Designing a minibinder against a bacterial Swt1-like HEPN domain

The site on this bacterial Swt1-like HEPN domain-containing protein asks a binder to handle two kinds of chemistry on one helical surface. Small and nonpolar side chains, including alanine, valine, cysteine, leucine and isoleucine, lie alongside aspartate, glutamate and arginine. Covering nonpolar surface is generally favorable, but taking water away from a charged group is costly unless the binder offers it a partner.

Target sequence: MAALYVAFFCLENAVRDLISERLLERKGINWWDECVSPKIKRDVESLKVKEEKNKYHAQRSPALIGYTMFGNLAQIIINNWQEFSDLFPDQAWITSRFNDLEMSRNIIMHTGILPDIEIERIESIVRDWIRQVG

Starting sequence of the 75-residue helical minibinder: SFPEELLEELKKNISSPRVVLIIAEILIYEGASKETLEFLLSAIEEVIEKNKDNPRIVRQAEKLKKIVEEQLKSQ

In silico complex, binder last:
């Protein structure tokens, strides 16, 4: 349980890092404002406010992308596909995997338990990521 | 096991900071042996040395380095 939750969280952060690195490099310091849809910005701002009210002081102050989930991350990549198309074979590679991860997150949040099939799915996607970006 | 598989993948991709940092983070939080932590520390230090011109990579690597050093102290 804890190990697989860790791998999920680590993968999520790795995707955020890739997006930030690539868009900063290619679009500049204002990439968040220029490349991220208004809906995602609203969702992130809403979550940031909610988490600041409900969390004891966070150890780190994440950038706005730190409040995104896999569904948001997929949309950012796809809406800026030119900047990522060298790394991935097609948009479906991103959407199918990130949708699966979002479903796994919902299962954990609802039940507190991660079935073996979901464990295997997360591990498979971690392998795919490493192979694709390495 | 998955952790052993990841360690092997890290070794195959030692020159990719993205691969090194994601695998190191997973192995650190899953609870790595002293031997694995010592290997991860050297790999992370190499990422820092080879990527000095990328402050994001260095900051990520330094965070993990601190965690590895603290875990090595407690063993």
């Amino acid at each position: 349980m804890a190990a697989l939750y860790v791998a999920f969280f680590c993968l999520e952060n790795a995707v955020r890092d890739l997006i930030s690195e690539r868009l900063l490099e290619r679009k500049g310091i204002n990439w968040w404002d220029e490349c991220v849809s208004p809906k995602i910005k609203r969702d992130v701002e809403s979550l940031k406010v909610k988490e600041e009210k409900n969390k004891y002081h966070a150890q780190r102050s994440p950038a706005l992308i730190g409040y995104t989930m896999f569904g948001n991350l997929a949309q950012i990549i796809i809406n800026n596909w030119q900047e990522f198309s060298d790394l991935f074979p097609d948009q479906a590679w991103i959407t199918s995997r990130f949708n699966d991860l979002e479903m796994s997150r919902n299962i954990i949040m609802h039940t507190g338990i991660l079935p073996d099939i979901e464990i295997e799915r997360i591990e498979s996607i971690v392998r795919d990521w490493i192979r694709q970006v390495g | 096991s998955f952790p052993e598989e990841l360690l092997e993948e890290l070794k195959k991709n030692i020159s990719s900071p993205r691969v090194v940092l994601i695998i190191a983070e997973i192995l650190i939080y899953e609870g790595a042996s002293k031997e694995t932590l010592e290997f991860l520390l050297s790999a992370i230090e190499e990422v820092i040395e080879k990527n000095k011109d990328n402050p994001r990579i260095v900051r990520q690597a330094e965070k993990l380095k601190k965690i590895v050093e603290e875990q090595l102290k407690s063993q």

All structures here are computed, and every binding outcome is inferred from them rather than measured. Each round makes one substitution in the best design so far and is judged against that design.

Round 1. The E5L variant is predicted to bind the target far less strongly than the starting design. Binder E5, in helix 1, lies against target R127 and forms a salt bridge with it. Leucine offers nonpolar bulk but cannot pair with the arginine's charge. The modelling yields no reliable placement for the variant, so its contacts cannot be read, and the loss of the salt bridge is only a likely explanation. E5 stays.

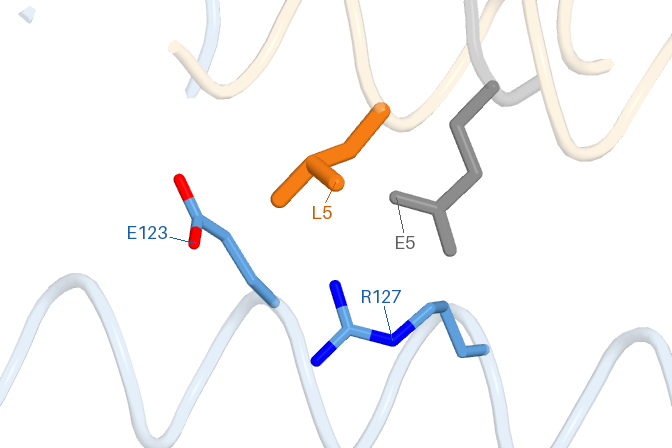
Binder substitution E5L, with the old side chain in gray, the new one in orange, and target E123 and R127 in blue. These views use one predicted model apiece and draw its polar contacts as dashes; the text goes by what most predictions agree on, which may be fewer bonds.

Round 2. If E25P is made, binding is predicted to be much poorer. Position 25, in binder helix 2, touches target C10 as either glutamate or proline, but contacts shift around it. Binder E5, R18 and I22 lose their packing against target R127, L18 and L11, respectively. Meanwhile binder E9 reaches target I130, binder Y29 reaches target A2, and binder R18 gains a hydrogen bond to the backbone of target V133. Proline lacks the amide hydrogen that a helix needs, so it probably distorts this central part of the binding face. It is not carried forward.

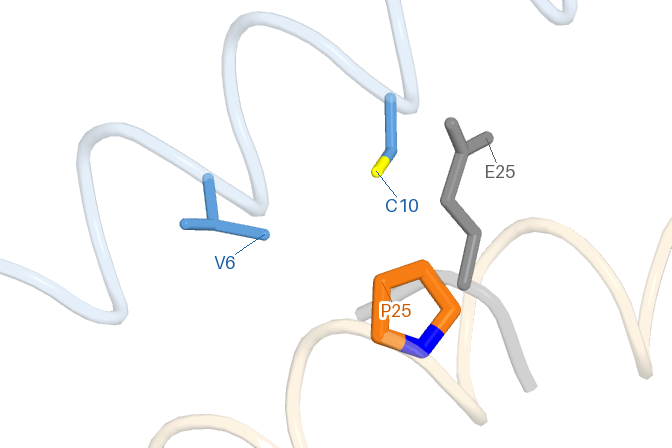
Binder substitution E25P, shown with target V6 and C10.

Round 3. Predicted affinity for the target increases following P3L. Neither proline nor leucine at this helix 1 position makes a steady contact with the target. The visible change is elsewhere, where binder R18 gains a hydrogen bond to the backbone of target V133. Leucine may alter how the start of helix 1 settles against the rest of the binder, but the contacts do not establish a cause, and the same hydrogen bond also appears with the unfavorable E25P. P3L becomes part of the best design so far.

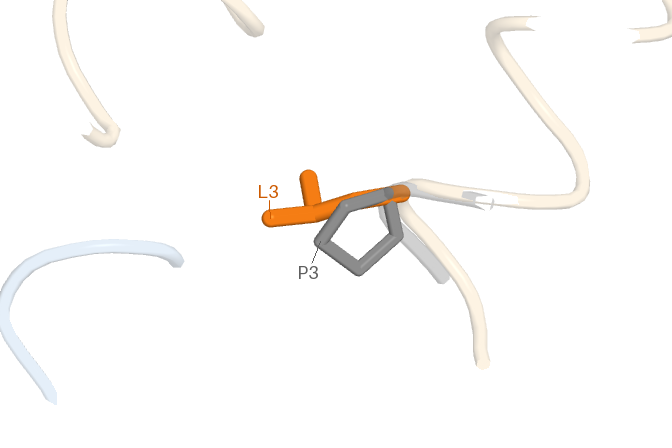
Binder substitution P3L, with no target residue close enough to be drawn.

Round 4. If we introduce R18K, what we see in the model is much looser binding. Binder R18, in helix 2, rests against target L18 and V133 and hydrogen-bonds to the V133 backbone, despite sitting near the like charge of target R22. Lysine only grazes target E21 and V133. Binder I22 also loses target C10 and L11, and binder Q60 loses its packing against target D17, although binder V19 picks up target G134. Since the positive charge is preserved, the position appears to depend on arginine's reach and its broad, hydrogen-bonding guanidinium group. R18 is retained.

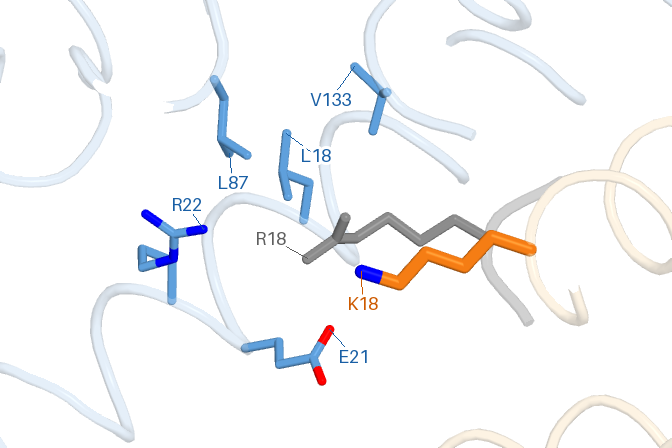
Binder substitution R18K among target L18, E21, R22, L87 and V133.

Round 5. The prediction for E5R places it far below the best design so far. The substitution replaces the binder's salt-bridge partner for target R127 with another positive charge, so repulsion is a reasonable inference. As with leucine, the variant has no dependable modelled position on the target, and the new side chain's contacts are unknown. What the two replacements share is the removal of the carboxylate. E5 again stays.

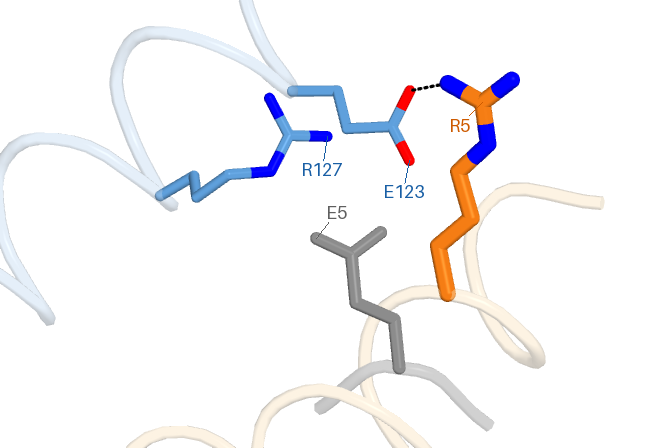
Binder substitution E5R, shown with target E123 and R127.

Round 6. Assessed for binding to the target, the Q60K variant is predicted to bind more strongly than the best design so far. Binder Q60, in helix 4, touches target D17 and makes a hydrogen bond to it. Lysine turns that interaction into a salt bridge, giving the aspartate a fully charged partner. This seems to outweigh the loss of the contact between binder I22 and target C10. Q60K is carried forward alongside P3L.

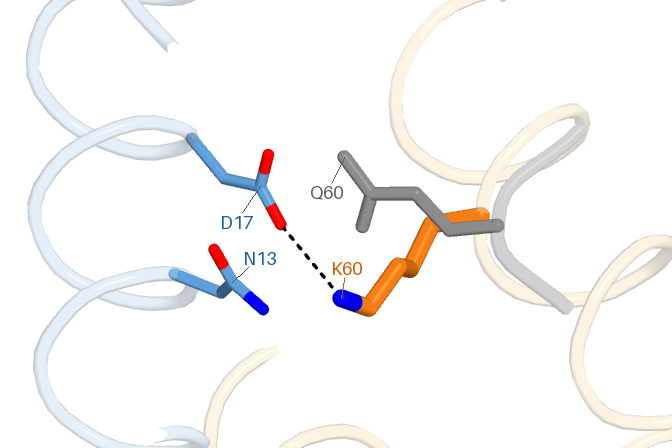
Binder substitution Q60K, shown with target N13 and D17.

Round 7. With E30A, binding is expected to be much poorer. Binder E30, in helix 2, lies against target V6 in the current design. Alanine touches target A3 instead, and binder V19 gains a contact with target G134. No salt bridge to the target is lost, and these small shifts do not readily explain so large a drop. One possibility is that this end of the helix is better served by a charged, well-hydrated side chain than by a methyl group. The substitution is dropped.

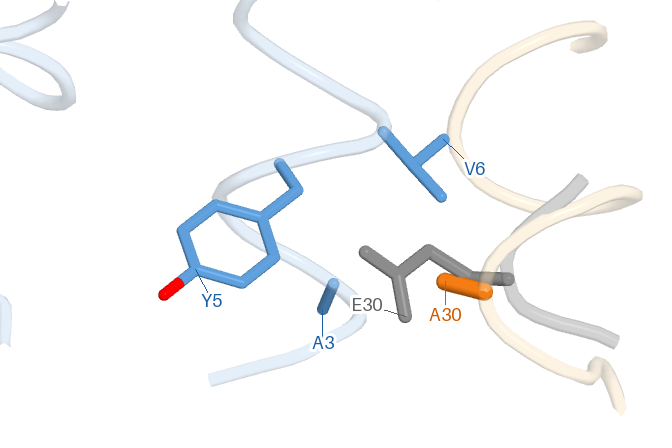
Binder substitution E30A, shown with target A3, Y5 and V6.

Round 8. Following K60R, computed affinity decreases sharply relative to the best design so far. Arginine forms a salt bridge with target D17, just as lysine does. The difference appears at binder R18, which loses both its packing against target V133 and its hydrogen bond to that residue's backbone. The bulkier group at position 60 may satisfy D17 only by shifting how the binder sits. As in round 4, the two basic residues are not interchangeable, and K60 stays.

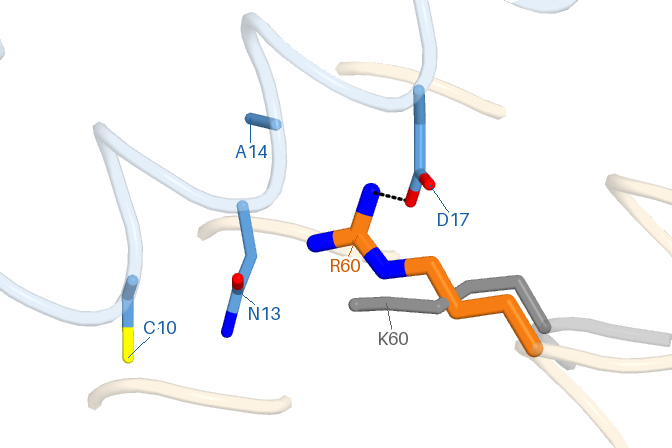
Binder substitution K60R among target C10, N13, A14 and D17.

Round 9. Introducing E5G gives much looser predicted binding. Glycine makes no steady target contact, so both the packing and the salt bridge with target R127 disappear. Target G134 exchanges binder S16 for binder V19, while binder R18 moves away from target R22 and loses its hydrogen bond to target V133. Glycine may also weaken helix 1, but leucine and arginine both suit helices and also fare badly here. The simplest reading of all three is that R127 needs its acidic partner, and E5 is kept.

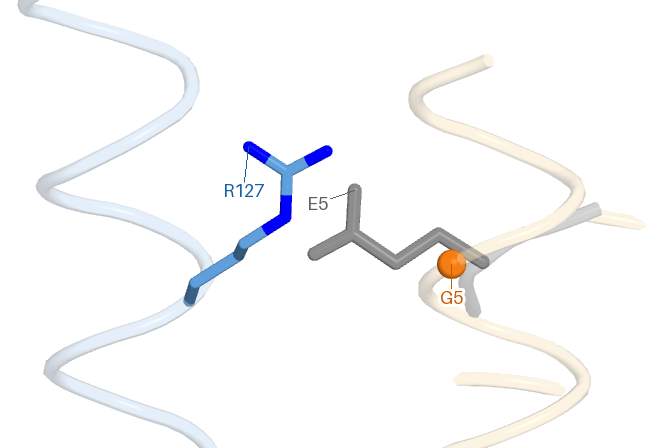
Binder substitution E5G, shown with target R127.

Round 10. Modelling E30K against the target places it about level with the best design so far. Lysine keeps the glutamate's contact with target V6 and adds one with target Y5. Elsewhere, binder I22 gains target I130, and binder E5 loses its close packing against target R127. Tolerance of a charge reversal suggests that the sign of the charge at position 30 matters little, and that alanine lacks something the two residues share, such as polarity or greater size. E30K is not adopted.

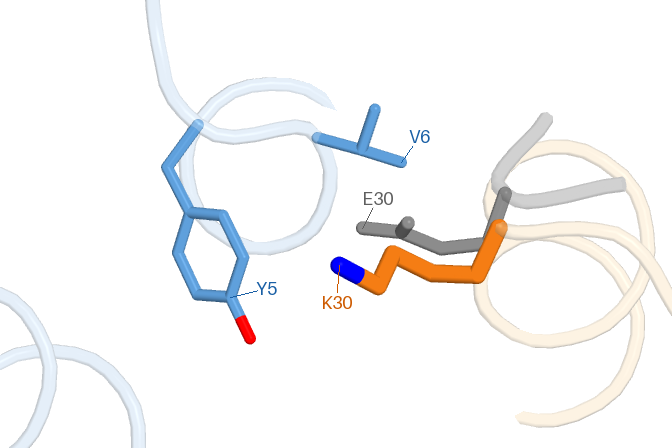
Binder substitution E30K, shown with target Y5 and V6.

Round 11. The I26L variant is computed to bind far less strongly than the best design so far. Binder I26, in helix 2, sits against the small target residues A7 and C10. Leucine keeps both and also reaches target V6. Farther away, binder R18 leaves target V133 and R22 and forms a salt bridge with target E21, while binder V19 replaces binder S16 against target G134. Moving the side chain's branch point plausibly changes the fit enough to reseat the helix, so touching more residues need not mean fitting better. I26 stays.

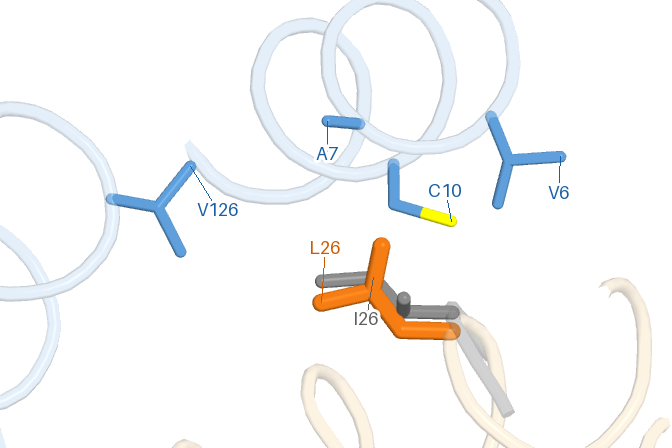
Binder substitution I26L among target V6, A7, C10 and V126.

Round 12. If R56I is made, binding is predicted to be better. Binder R56, in helix 4, forms a salt bridge with target D17 and lies against target S20 and E21. Isoleucine gives up the bridge but nestles against target D17, S20, E21 and L24. Binder N54 gains packing against target E21, and binder R18 gains a salt bridge to it while losing the hydrogen bond to target V133. With binder K60 already paired to D17, a second positive charge may be worth less than a compact nonpolar group that reaches L24. R56I joins P3L and Q60K.

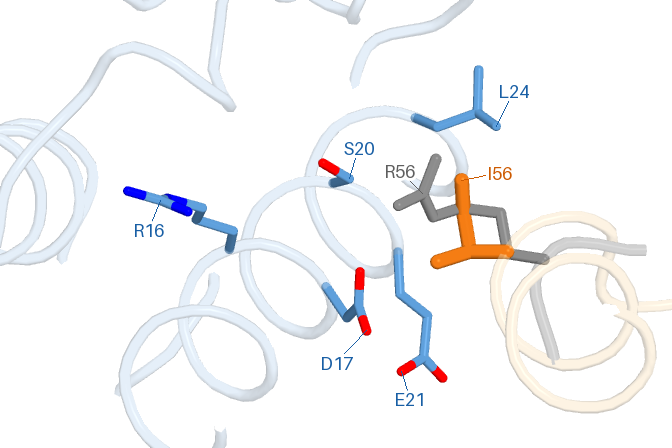
Binder substitution R56I among target R16, D17, S20, E21 and L24.

Round 13. Predicted affinity is roughly maintained following L6I. Binder L6, in helix 1, only brushes target V126 and I130, and isoleucine makes similarly faint contact with I130 alone. Exchanging these isomers is costly at position 26 but has little effect here, probably because neither presses closely on the target. L6 is left in place.

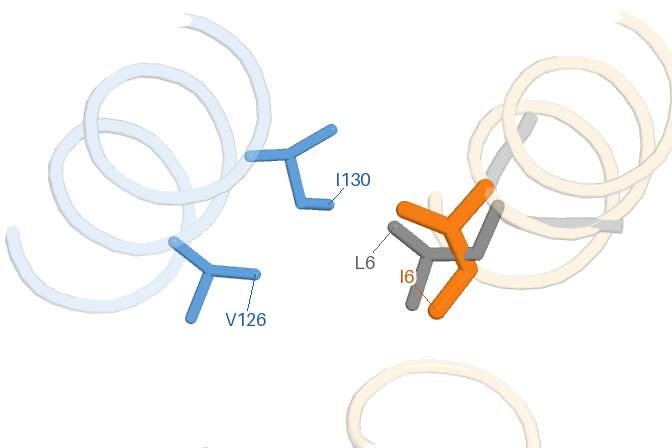
Binder substitution L6I, shown with target V126 and I130.

Round 14. If we introduce F2W, modelled binding holds about steady. Binder F2, in helix 1, lies across target E123, V126 and R127, and tryptophan meets the same residues. Either ring can cover the valine and the hydrocarbon portions of the charged side chains, and the larger one apparently adds nothing useful. F2 stays.

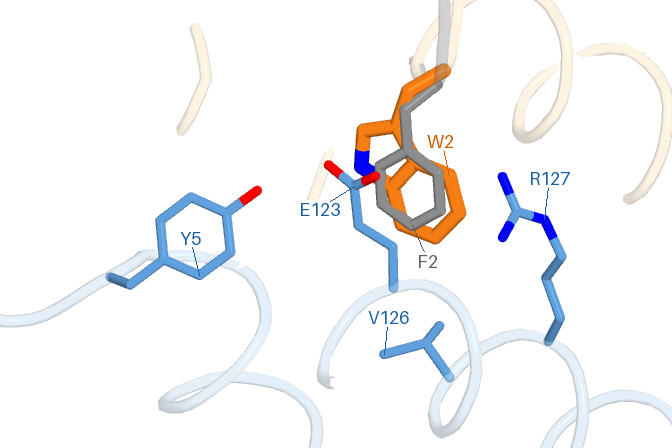
Binder substitution F2W among target Y5, E123, V126 and R127.

Round 15. The prediction for E30D puts it roughly level with the best design so far. Binder E30 now touches target A3 and V6, and the shorter aspartate keeps only A3. Binder L3 also reaches target A3, and binder R18 regains its hydrogen bond to the backbone of target V133. Aspartate and alanine both lose V6, so that loss alone is unlikely to explain round 7. A preference for a charged or polar residue fits every variant at this position, although aspartate is tested in a later design. E30 is retained.

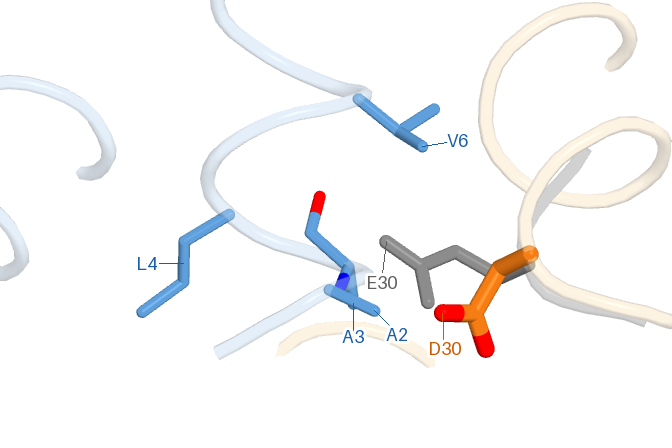
Binder substitution E30D among target A2, A3, L4 and V6.

Round 16. The Y29F variant is predicted to bind about as strongly as the best design so far. Binder Y29, in helix 2, leans on target V6, and phenylalanine does the same. The ring seems to supply the contact, with little contribution from the hydroxyl. The substitution is not carried forward.

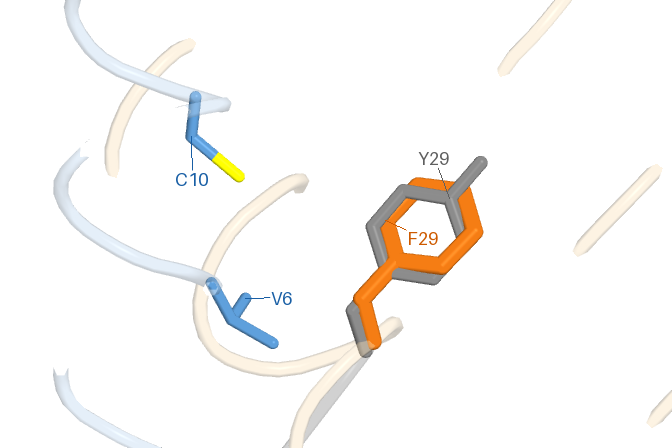
Binder substitution Y29F, shown with target V6 and C10.

The best design overall is the one from round 12, carrying P3L, R56I and Q60K. It is predicted to bind far better than the starting design, and its interface is modelled with confidence.

Final sequence: SFLEELLEELKKNISSPRVVLIIAEILIYEGASKETLEFLLSAIEEVIEKNKDNPIIVRKAEKLKKIVEEQLKSQ

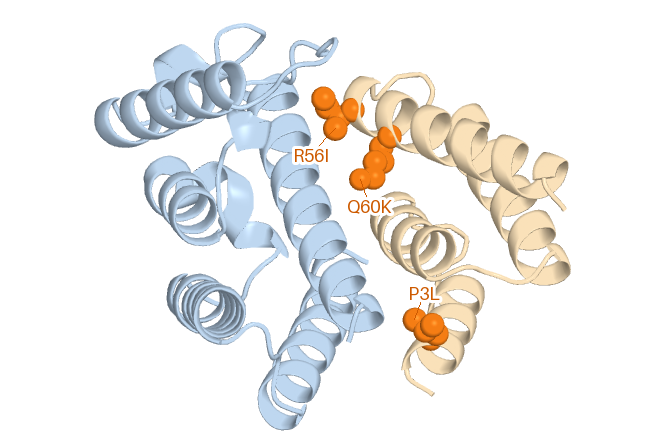
The whole final complex, with the target in pale blue, the binder in pale orange, and the substituted side chains L3, I56 and K60 as orange spheres.

The predictions favor a binder that lays nonpolar side chains from helix 2 over the target's nonpolar surface. Binder V19 and I23 cover target I130, binder I22 covers target L11 and A14, and binder I26 covers target A7 and C10. Only position 26 is tested among these, and it strongly prefers isoleucine to leucine. On helix 4, isoleucine at 56 extends the coverage to target L24. Leucine is also preferred to proline at binder position 3, apparently for indirect reasons.

Around that core, the predictions favor specific partners for the target's charges: glutamate at binder position 5 for target R127, lysine at 60 for target D17, and arginine at 18 to pair with target E21 while resting against target L18 and V133. There is more freedom at binder positions 2 and 29, which accept the alternative aromatic rings tried, at 6, which accepts leucine or isoleucine, and at 30, which accepts either charge. The changes to avoid, on this computed evidence, are removing the acid at 5, putting proline into helix 2 at 25, reducing 30 to alanine, and the seemingly conservative swaps R18K, I26L and K60R.